Student: How does a nanobody grip a mostly helical site where negatively charged glutamates lie beside greasy side chains? The target is a TfoX N-terminal domain-containing protein from Candidatus Staskawiczbacteria.

Target: MVKDNSFYKYIIYDVLHNIQGITSKSMFGGWGIYKNGKIFAIIIENELYFKESSGNKKYFEHISSHKFSYDRKGKTIEMAYWLVPEELLENRQEIRELLEISIK

Starting nanobody: EVQLVESGGGLVQAGGSLGLSCSASGLTFSSHSMGWYRQAPGKQREFVARISRDGNTNYADTVKGRFTISRDNAKNTVYLQMNSLKPEDTAVYYCSSVPRSFNVYWGQGTLVTVSS

This is the structural model for those sequences.
């Protein structure tokens, strides 16, 4: 798979610009994103997913987001990571507020 | 108690226009992101439009150029102007409100029927 880092750079250097404690780690198929050493998001196939938390689950359900999933041995495996919609990425204030409730 | 009350729905001919409004109470309106969703019979509820607290707007591709969302913080009201209506726009339209806590609130919905 050819890895295109343009979306990753957009997330790290634009969307999450100046947020303290943000680190990232390359993973098979994408990136893990951490706040103060704790994973809260992944980037896979040019999409951002936030790890499910008690603070963000109802929001993602109400906007009809979906969890990242993949197929293995004829089964669909769902990970507890919700797609962050593109419209939210365009509003830094709102994405930062969602991040804060997501990591609590 | 938070309440969102949609109004302005009805029957309109294809090609026509209709304006929806949503009055909000029990909340600090200026601190909420506001939106419109719609649900046609037998389909999932789908995003239509949103307007952020600072006035930035986003639209579903299917309505861009035809629908306009706006807000009046003094009246605690969000609007959806719908132009060039098509039969496929027929749905129950729901107002939504998202505070900084991300606890989403919904209105009861208003029916829009577009006849061919």
């Amino acid at each position: 798979m050819v890895k295109d880092n343009s979306f990753y750079k957009y997330i790290i250097y634009d969307v999450l610009h100046n947020i303290q404690g943000i680190t990232s780690k390359s993973m098979f198929g994408g990136w893990g994103i951490y706040k103060n050493g704790k994973i809260f998001a992944i980037i896979i196939e040019n999409e951002l997913y936030f790890k499910e938390s008690s603070g963000n689950k109802k929001y993602f359900e109400h906007i009809s987001s979906h969890k990242f999933s993949y197929d293995r041995k004829g089964k669909t495996i769902e990970m507890a990571y919700w797609l962050v919609p593109e419209e939210l990425l365009e509003n830094r204030q709102e994405i930062r507020e969602l991040l804060e409730i997501s990591i609590k | 108690e938070v309440q969102l009350v949609e109004s302005g729905g009805g029957l309109v001919q294809a090609g026509g226009s209709l304006g929806l409004s949503c009055s909000a109470s029990g909340l600090t309106f200026s601190s909420h992101s506001m939106g419109w969703y719609r649900q046609a019979p037998g389909k999932q509820r789908e995003f239509v439009a949103r307007i952020s607290r600072d006035g930035n707007t986003n639209y579903a591709d299917t309505v861009k150029g035809r629908f306009t969302i706006s807000r009046d913080n003094a009246k605690n009201t969000v609007y959806l102007q719908m132009n060039s209506l098509k039969p496929e726009d027929t749905a129950v339209y729901y107002c939504s409100s998202v505070p900084r806590s991300f606890n989403v609130y919904w209105g009861q919905g208003t029916l829009v029927t577009v006849s061919s």

Tutor: It must cover the greasy surface while giving partners to charges that lose their water. Every structure and binding effect we discuss is computed, not measured. Numbering is sequential along each chain, not an antibody scheme. Edits are always to the binder, and the parent is the best design so far.

Student: What about R100Y, S101R and F102L in CDR3? R100 forms a salt bridge with target E97, S101 grazes target I101, and F102 nestles among target Y59, E94, E97 and L98.

Tutor: The variant is predicted to bind far worse, with no reliable placement. Losing the charge pair or the ring could be responsible.

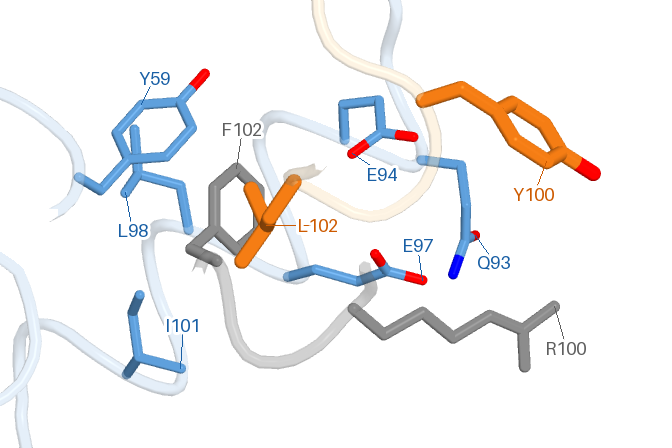
F102L and R100Y near target Y59 and E97, with old side chains gray, new ones orange and target residues blue. Throughout, dashed lines are the polar contacts of just the one model drawn; some don't hold up in repeat predictions, and the text doesn't count them.

Student: And R50L, F102R and V104P? In CDR2, R50 touches target E87 and pairs with E94, while V104 meets target Y59 and H62.

Tutor: This scores far below the parent, and its position is uncertain. It removes a salt bridge and puts charge in a greasy spot, though neither effect is isolated.

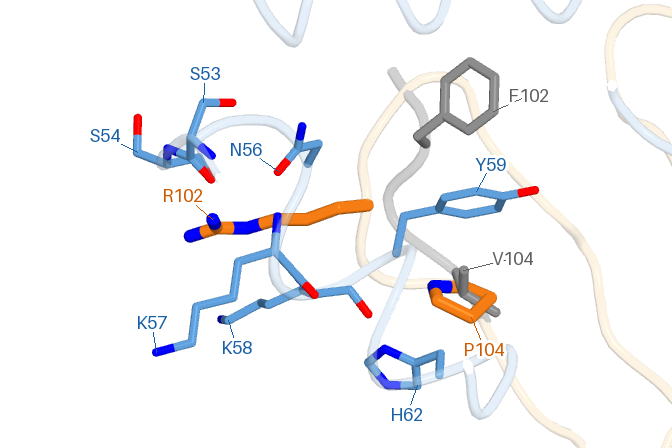
F102R and V104P overlaid on the parent's pose, near target K58, Y59 and H62.

Student: R53L alone? R53, in CDR2, forms a salt bridge with target E97.

Tutor: Predicted binding is far worse, with no convincing pose. Leucine cannot pair with glutamate, which probably matters.

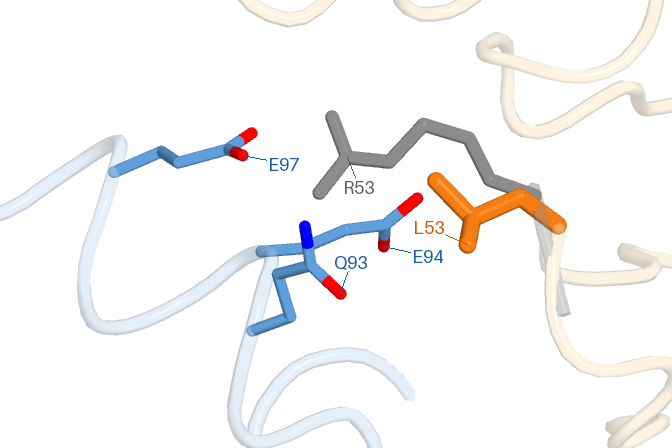
R53L near target Q93, E94 and E97.

Student: What if F102Y adds a hydroxyl to the ring lying against target Y59 and L98?

Tutor: It scores far lower and cannot be placed reliably. The hydroxyl may lack room or a hydrogen-bond partner.

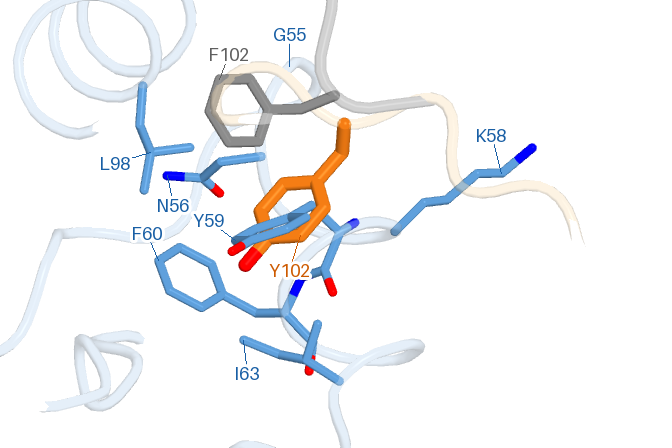
F102Y overlaid on the parent's pose, near target Y59 and L98.

Student: R53K, keeping the positive charge opposite target E97?

Tutor: It is predicted to bind far worse, without a dependable pose. Charge alone seems insufficient; arginine's longer reach and forked tip may suit this carboxylate.

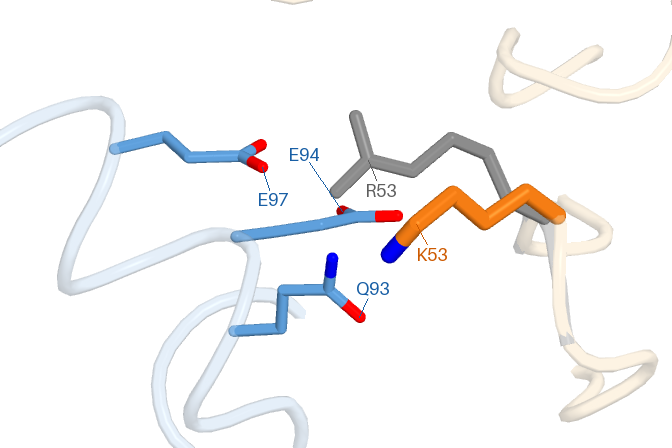
R53K overlaid on the parent's pose, near target E94 and E97.

Student: S101N, where serine only brushes target I101?

Tutor: This scores above the parent and replaces it. Asparagine makes the same faint contact, so the contacts don't explain the gain.

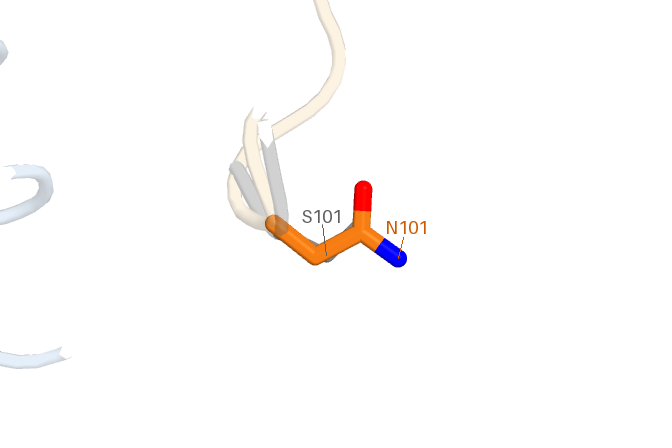
S101N, with no target residue near enough to draw.

Student: S33R with F102T? S33, in CDR1, grazes target E94, and F102 now rests against target Y59, E97, L98 and I101.

Tutor: The pair scores far below the parent, with no clear placement. Threonine may be too small to replace the ring, or arginine may crowd the interface.

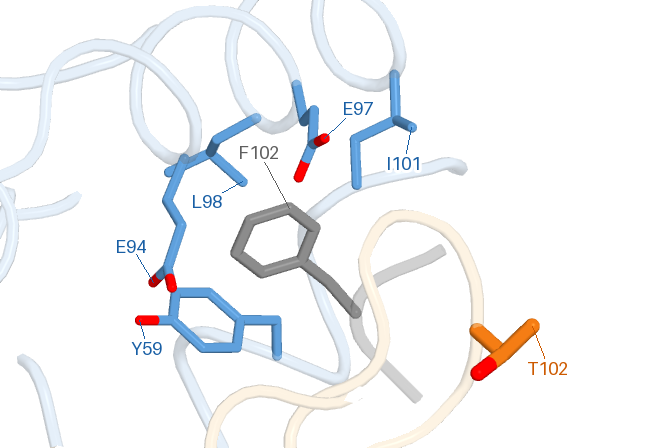
F102T overlaid on the parent's pose, near target Y59, L98 and I101.

Student: S33M beside target E94, with R53G at the bridge to target E97?

Tutor: Predicted binding is much worse and the pose unresolved. Deleting the arginine side chain is a likely cause, leaving methionine's effect unknown.

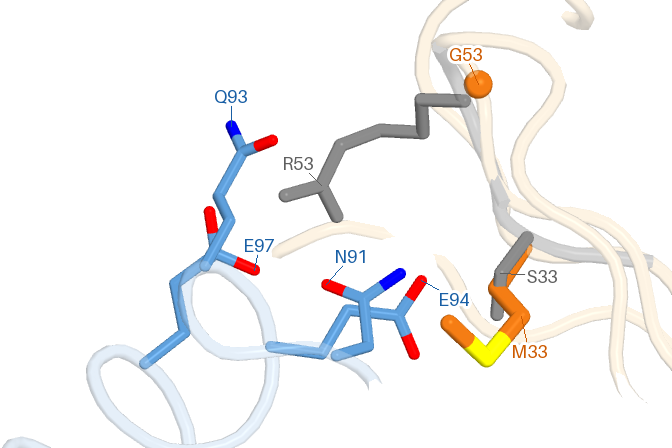
S33M and R53G overlaid on the parent's pose, near target E94 and E97.

Student: S33T and V104P, changing the serine near target E94 and the valine against target Y59 and H62?

Tutor: This variant is predicted to bind better and becomes the parent. T33 touches and hydrogen-bonds to target E94, and P104 adds contact with target K58. Binder S96 gains a hydrogen bond to target H62 and binder V98 meets target Y59, though binder R100 loses its packing against target E97. Threonine may hold its hydroxyl in place while proline stiffens the loop, but the credit can't be divided.

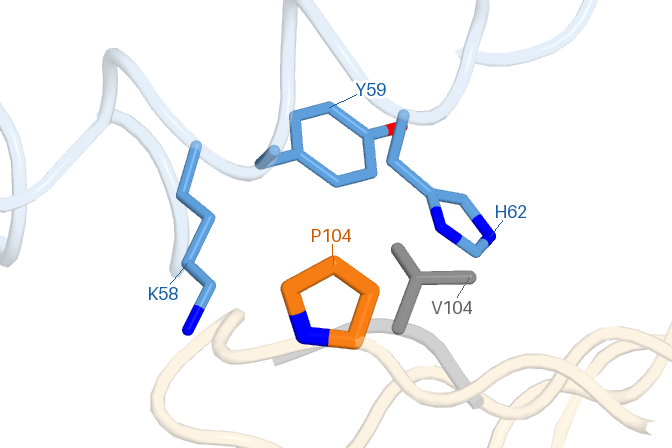
V104P near target K58, Y59 and H62.

Student: D54K, F102Y and Y105Q? D54 has no lasting contact, F102 lies against target Y59, E97 and L98, and Y105 skims target H62.

Tutor: Together they score far lower, giving no trustworthy pose. F102Y did likewise alone, making it the main suspect.

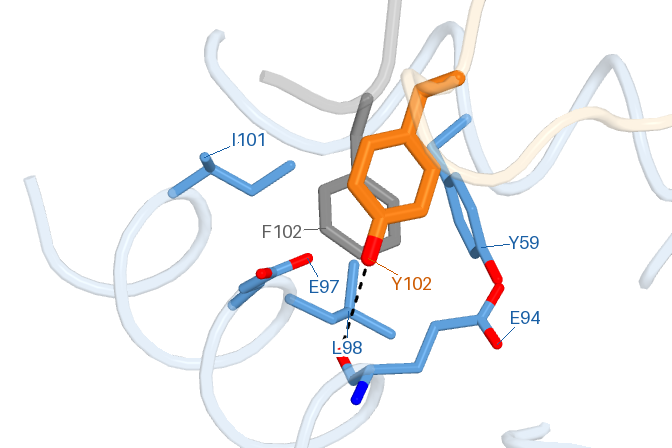
F102Y near target Y59, E97 and L98.

Student: F102M, offering that same patch a flexible, nonpolar chain?

Tutor: It is predicted to bind far worse. Methionine reaches the same residues plus target I101, while binder R50 loses its packing against target E87. The patch seems to favor a flat, rigid ring over greasiness alone.

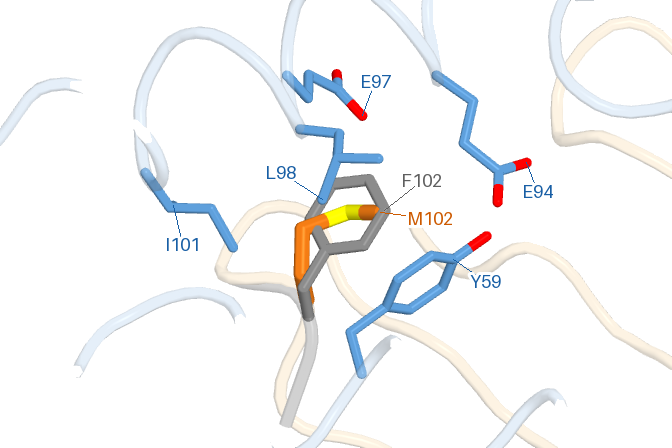
F102M near target Y59, E97, L98 and I101.

Student: R53F with F102P, replacing the bridge to target E97 and the ring against target Y59?

Tutor: That scores far below the parent, and no pose is convincing. Losing either interaction could account for it.

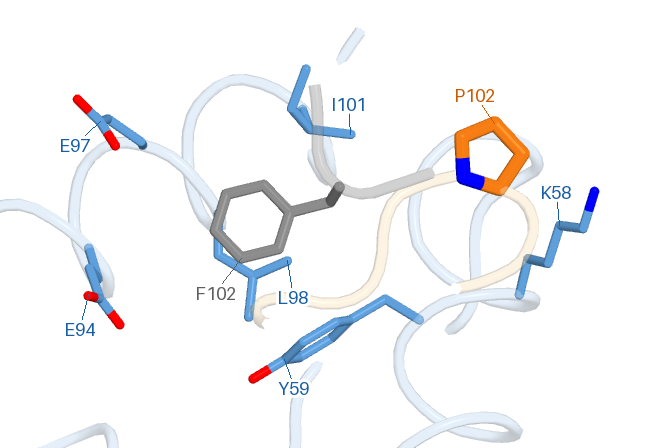
F102P overlaid on the parent's pose, near target Y59, E97 and L98.

Student: S52A, N56S and P99D? S52 hydrogen-bonds to target N91, N56 only brushes it, and P99 has no consistent contact.

Tutor: The variant scores above the parent, and all three edits carry forward. S56 takes over the hydrogen bond, A52 grazes target N91 and E94, and D99 finds no steady partner. Binder T33 loses its packing against target E94. This exchange doesn't clearly explain the gain.

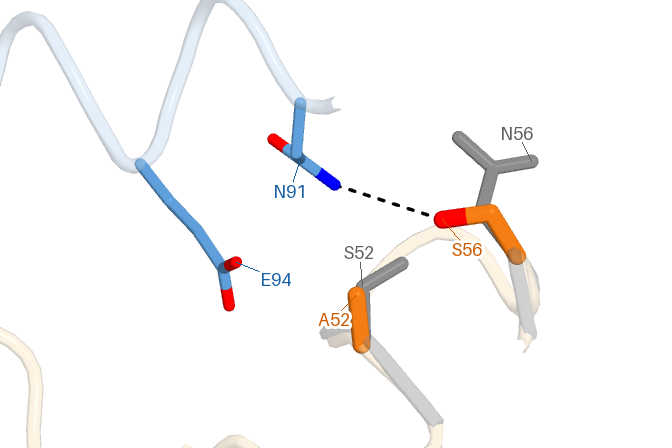
S52A and N56S near target N91 and E94.

Student: T57I and Y105S? T57 has no steady contact, and Y105 just reaches target H62.

Tutor: It scores about level with the parent, which stays. Contacts are unchanged, suggesting that both side chains are peripheral.

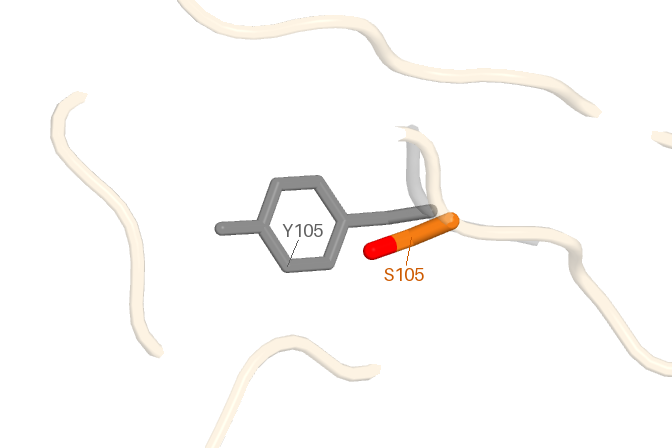
Y105S, with no target residue near enough to draw.

Student: N58R, S96K and F102Y? N58 touches target E87 and hydrogen-bonds to E90, S96 bonds to target H62, and F102 sits among target Y59, E94, E97 and L98.

Tutor: Predicted binding is far worse, with the placement uncertain. Tyrosine could again explain it, so we learn little about the other edits.

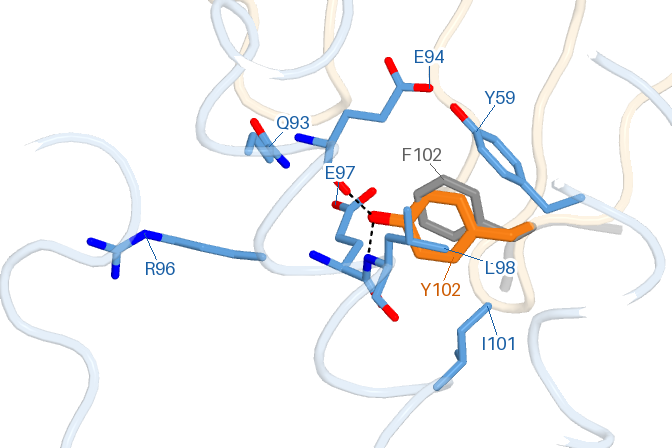
F102Y near target Y59, E94, E97 and L98.

Student: R53A, S56D and N103D? R53 pairs with target E97, S56 hydrogen-bonds to target N91, and N103 touches and hydrogen-bonds to target K58.

Tutor: This scores far below the parent. D103 gains a salt bridge to target K58, but A53 loses contact and D56 merely skims target E90 and N91. The new bridge apparently cannot offset the losses, and the glutamates may repel D56.

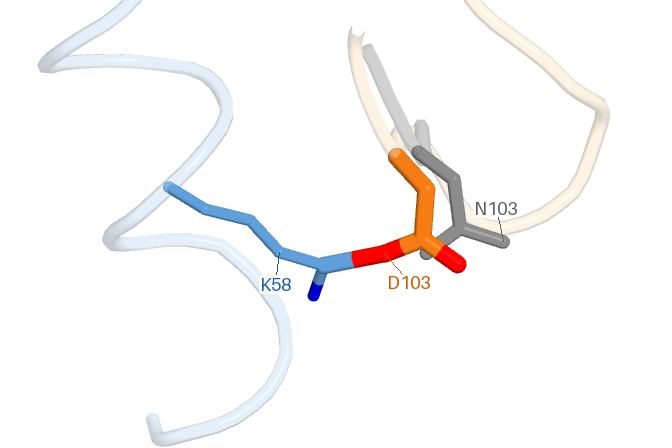
N103D beside target K58.

Student: R53S by itself, at the bridge to target E97?

Tutor: It is predicted to bind much worse. Serine makes no lasting contact, presumably being too short to reach the glutamate, and it brings no charge.

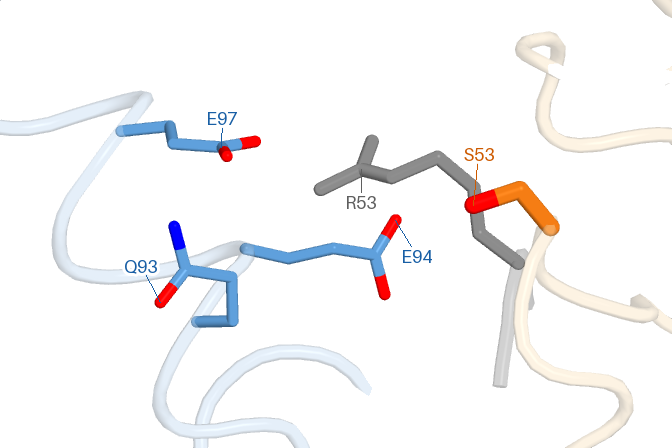
R53S near target Q93, E94 and E97.

Student: R50F and N58R? R50 pairs with target E94 and hydrogen-bonds to the backbone of target E87. N58 bonds to target E90, and both lean on target E87.

Tutor: The variant scores far lower. F50 keeps only the packing, while R58 forms a salt bridge with target E90 but leaves E87. That bridge may not repay the loss of R50's polar contacts, though neither edit is tested alone.

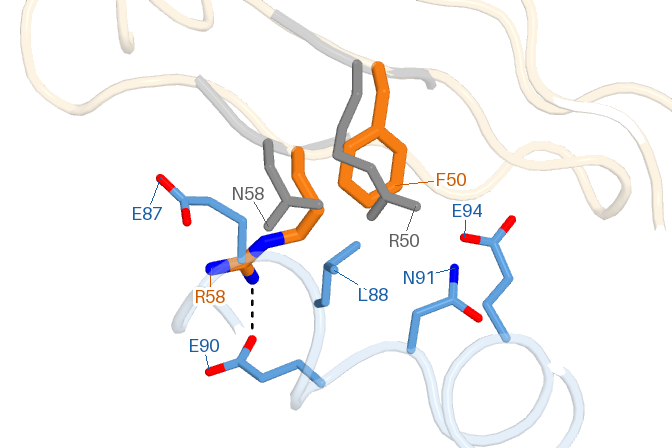
R50F and N58R near target E87, E90 and E94.

Student: Which design comes out best overall?

Tutor: The one carrying S33T, S52A, N56S, P99D, S101N and V104P: EVQLVESGGGLVQAGGSLGLSCSASGLTFSSHTMGWYRQAPGKQREFVARIARDGSTNYADTVKGRFTISRDNAKNTVYLQMNSLKPEDTAVYYCSSVDRNFNPYWGQGTLVTVSS

It is predicted to bind far better than the start, with moderate confidence in the modelled interface.

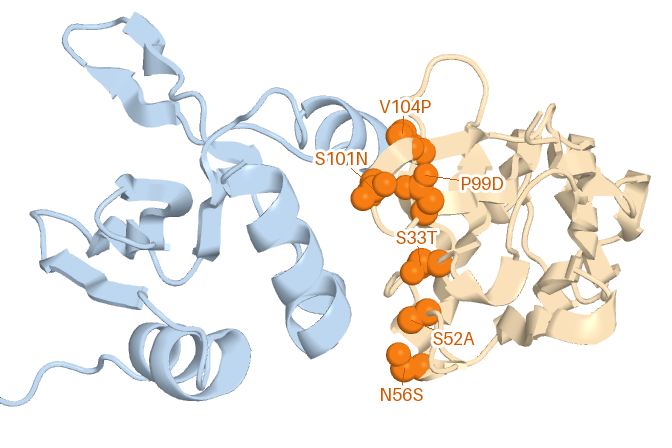
The final complex, with the target pale blue, the binder pale orange and side chains that differ from the start as orange spheres.

Student: So what does this target want from a binder?

Tutor: The predictions most clearly favor binder F102, a plain aromatic ring against target Y59 and L98, and binder R53, an arginine paired with target E97. Single edits support both. Binder R50 opposite target E94 also looks valuable, on evidence from combined edits.

Around these, the favored design places small polar side chains, T33, S56 and N58, against target E94, N91 and E90 respectively. Binder N103 and P104 meet target K58, while framework residues Y37, R45 and W106 contact target I63, S64 and H62.

The predictions argue against shrinking the ring, adding a hydroxyl to it or swapping it for a flexible chain. They also discourage replacing binder R53, even with lysine, or trading an existing salt bridge for a new one elsewhere.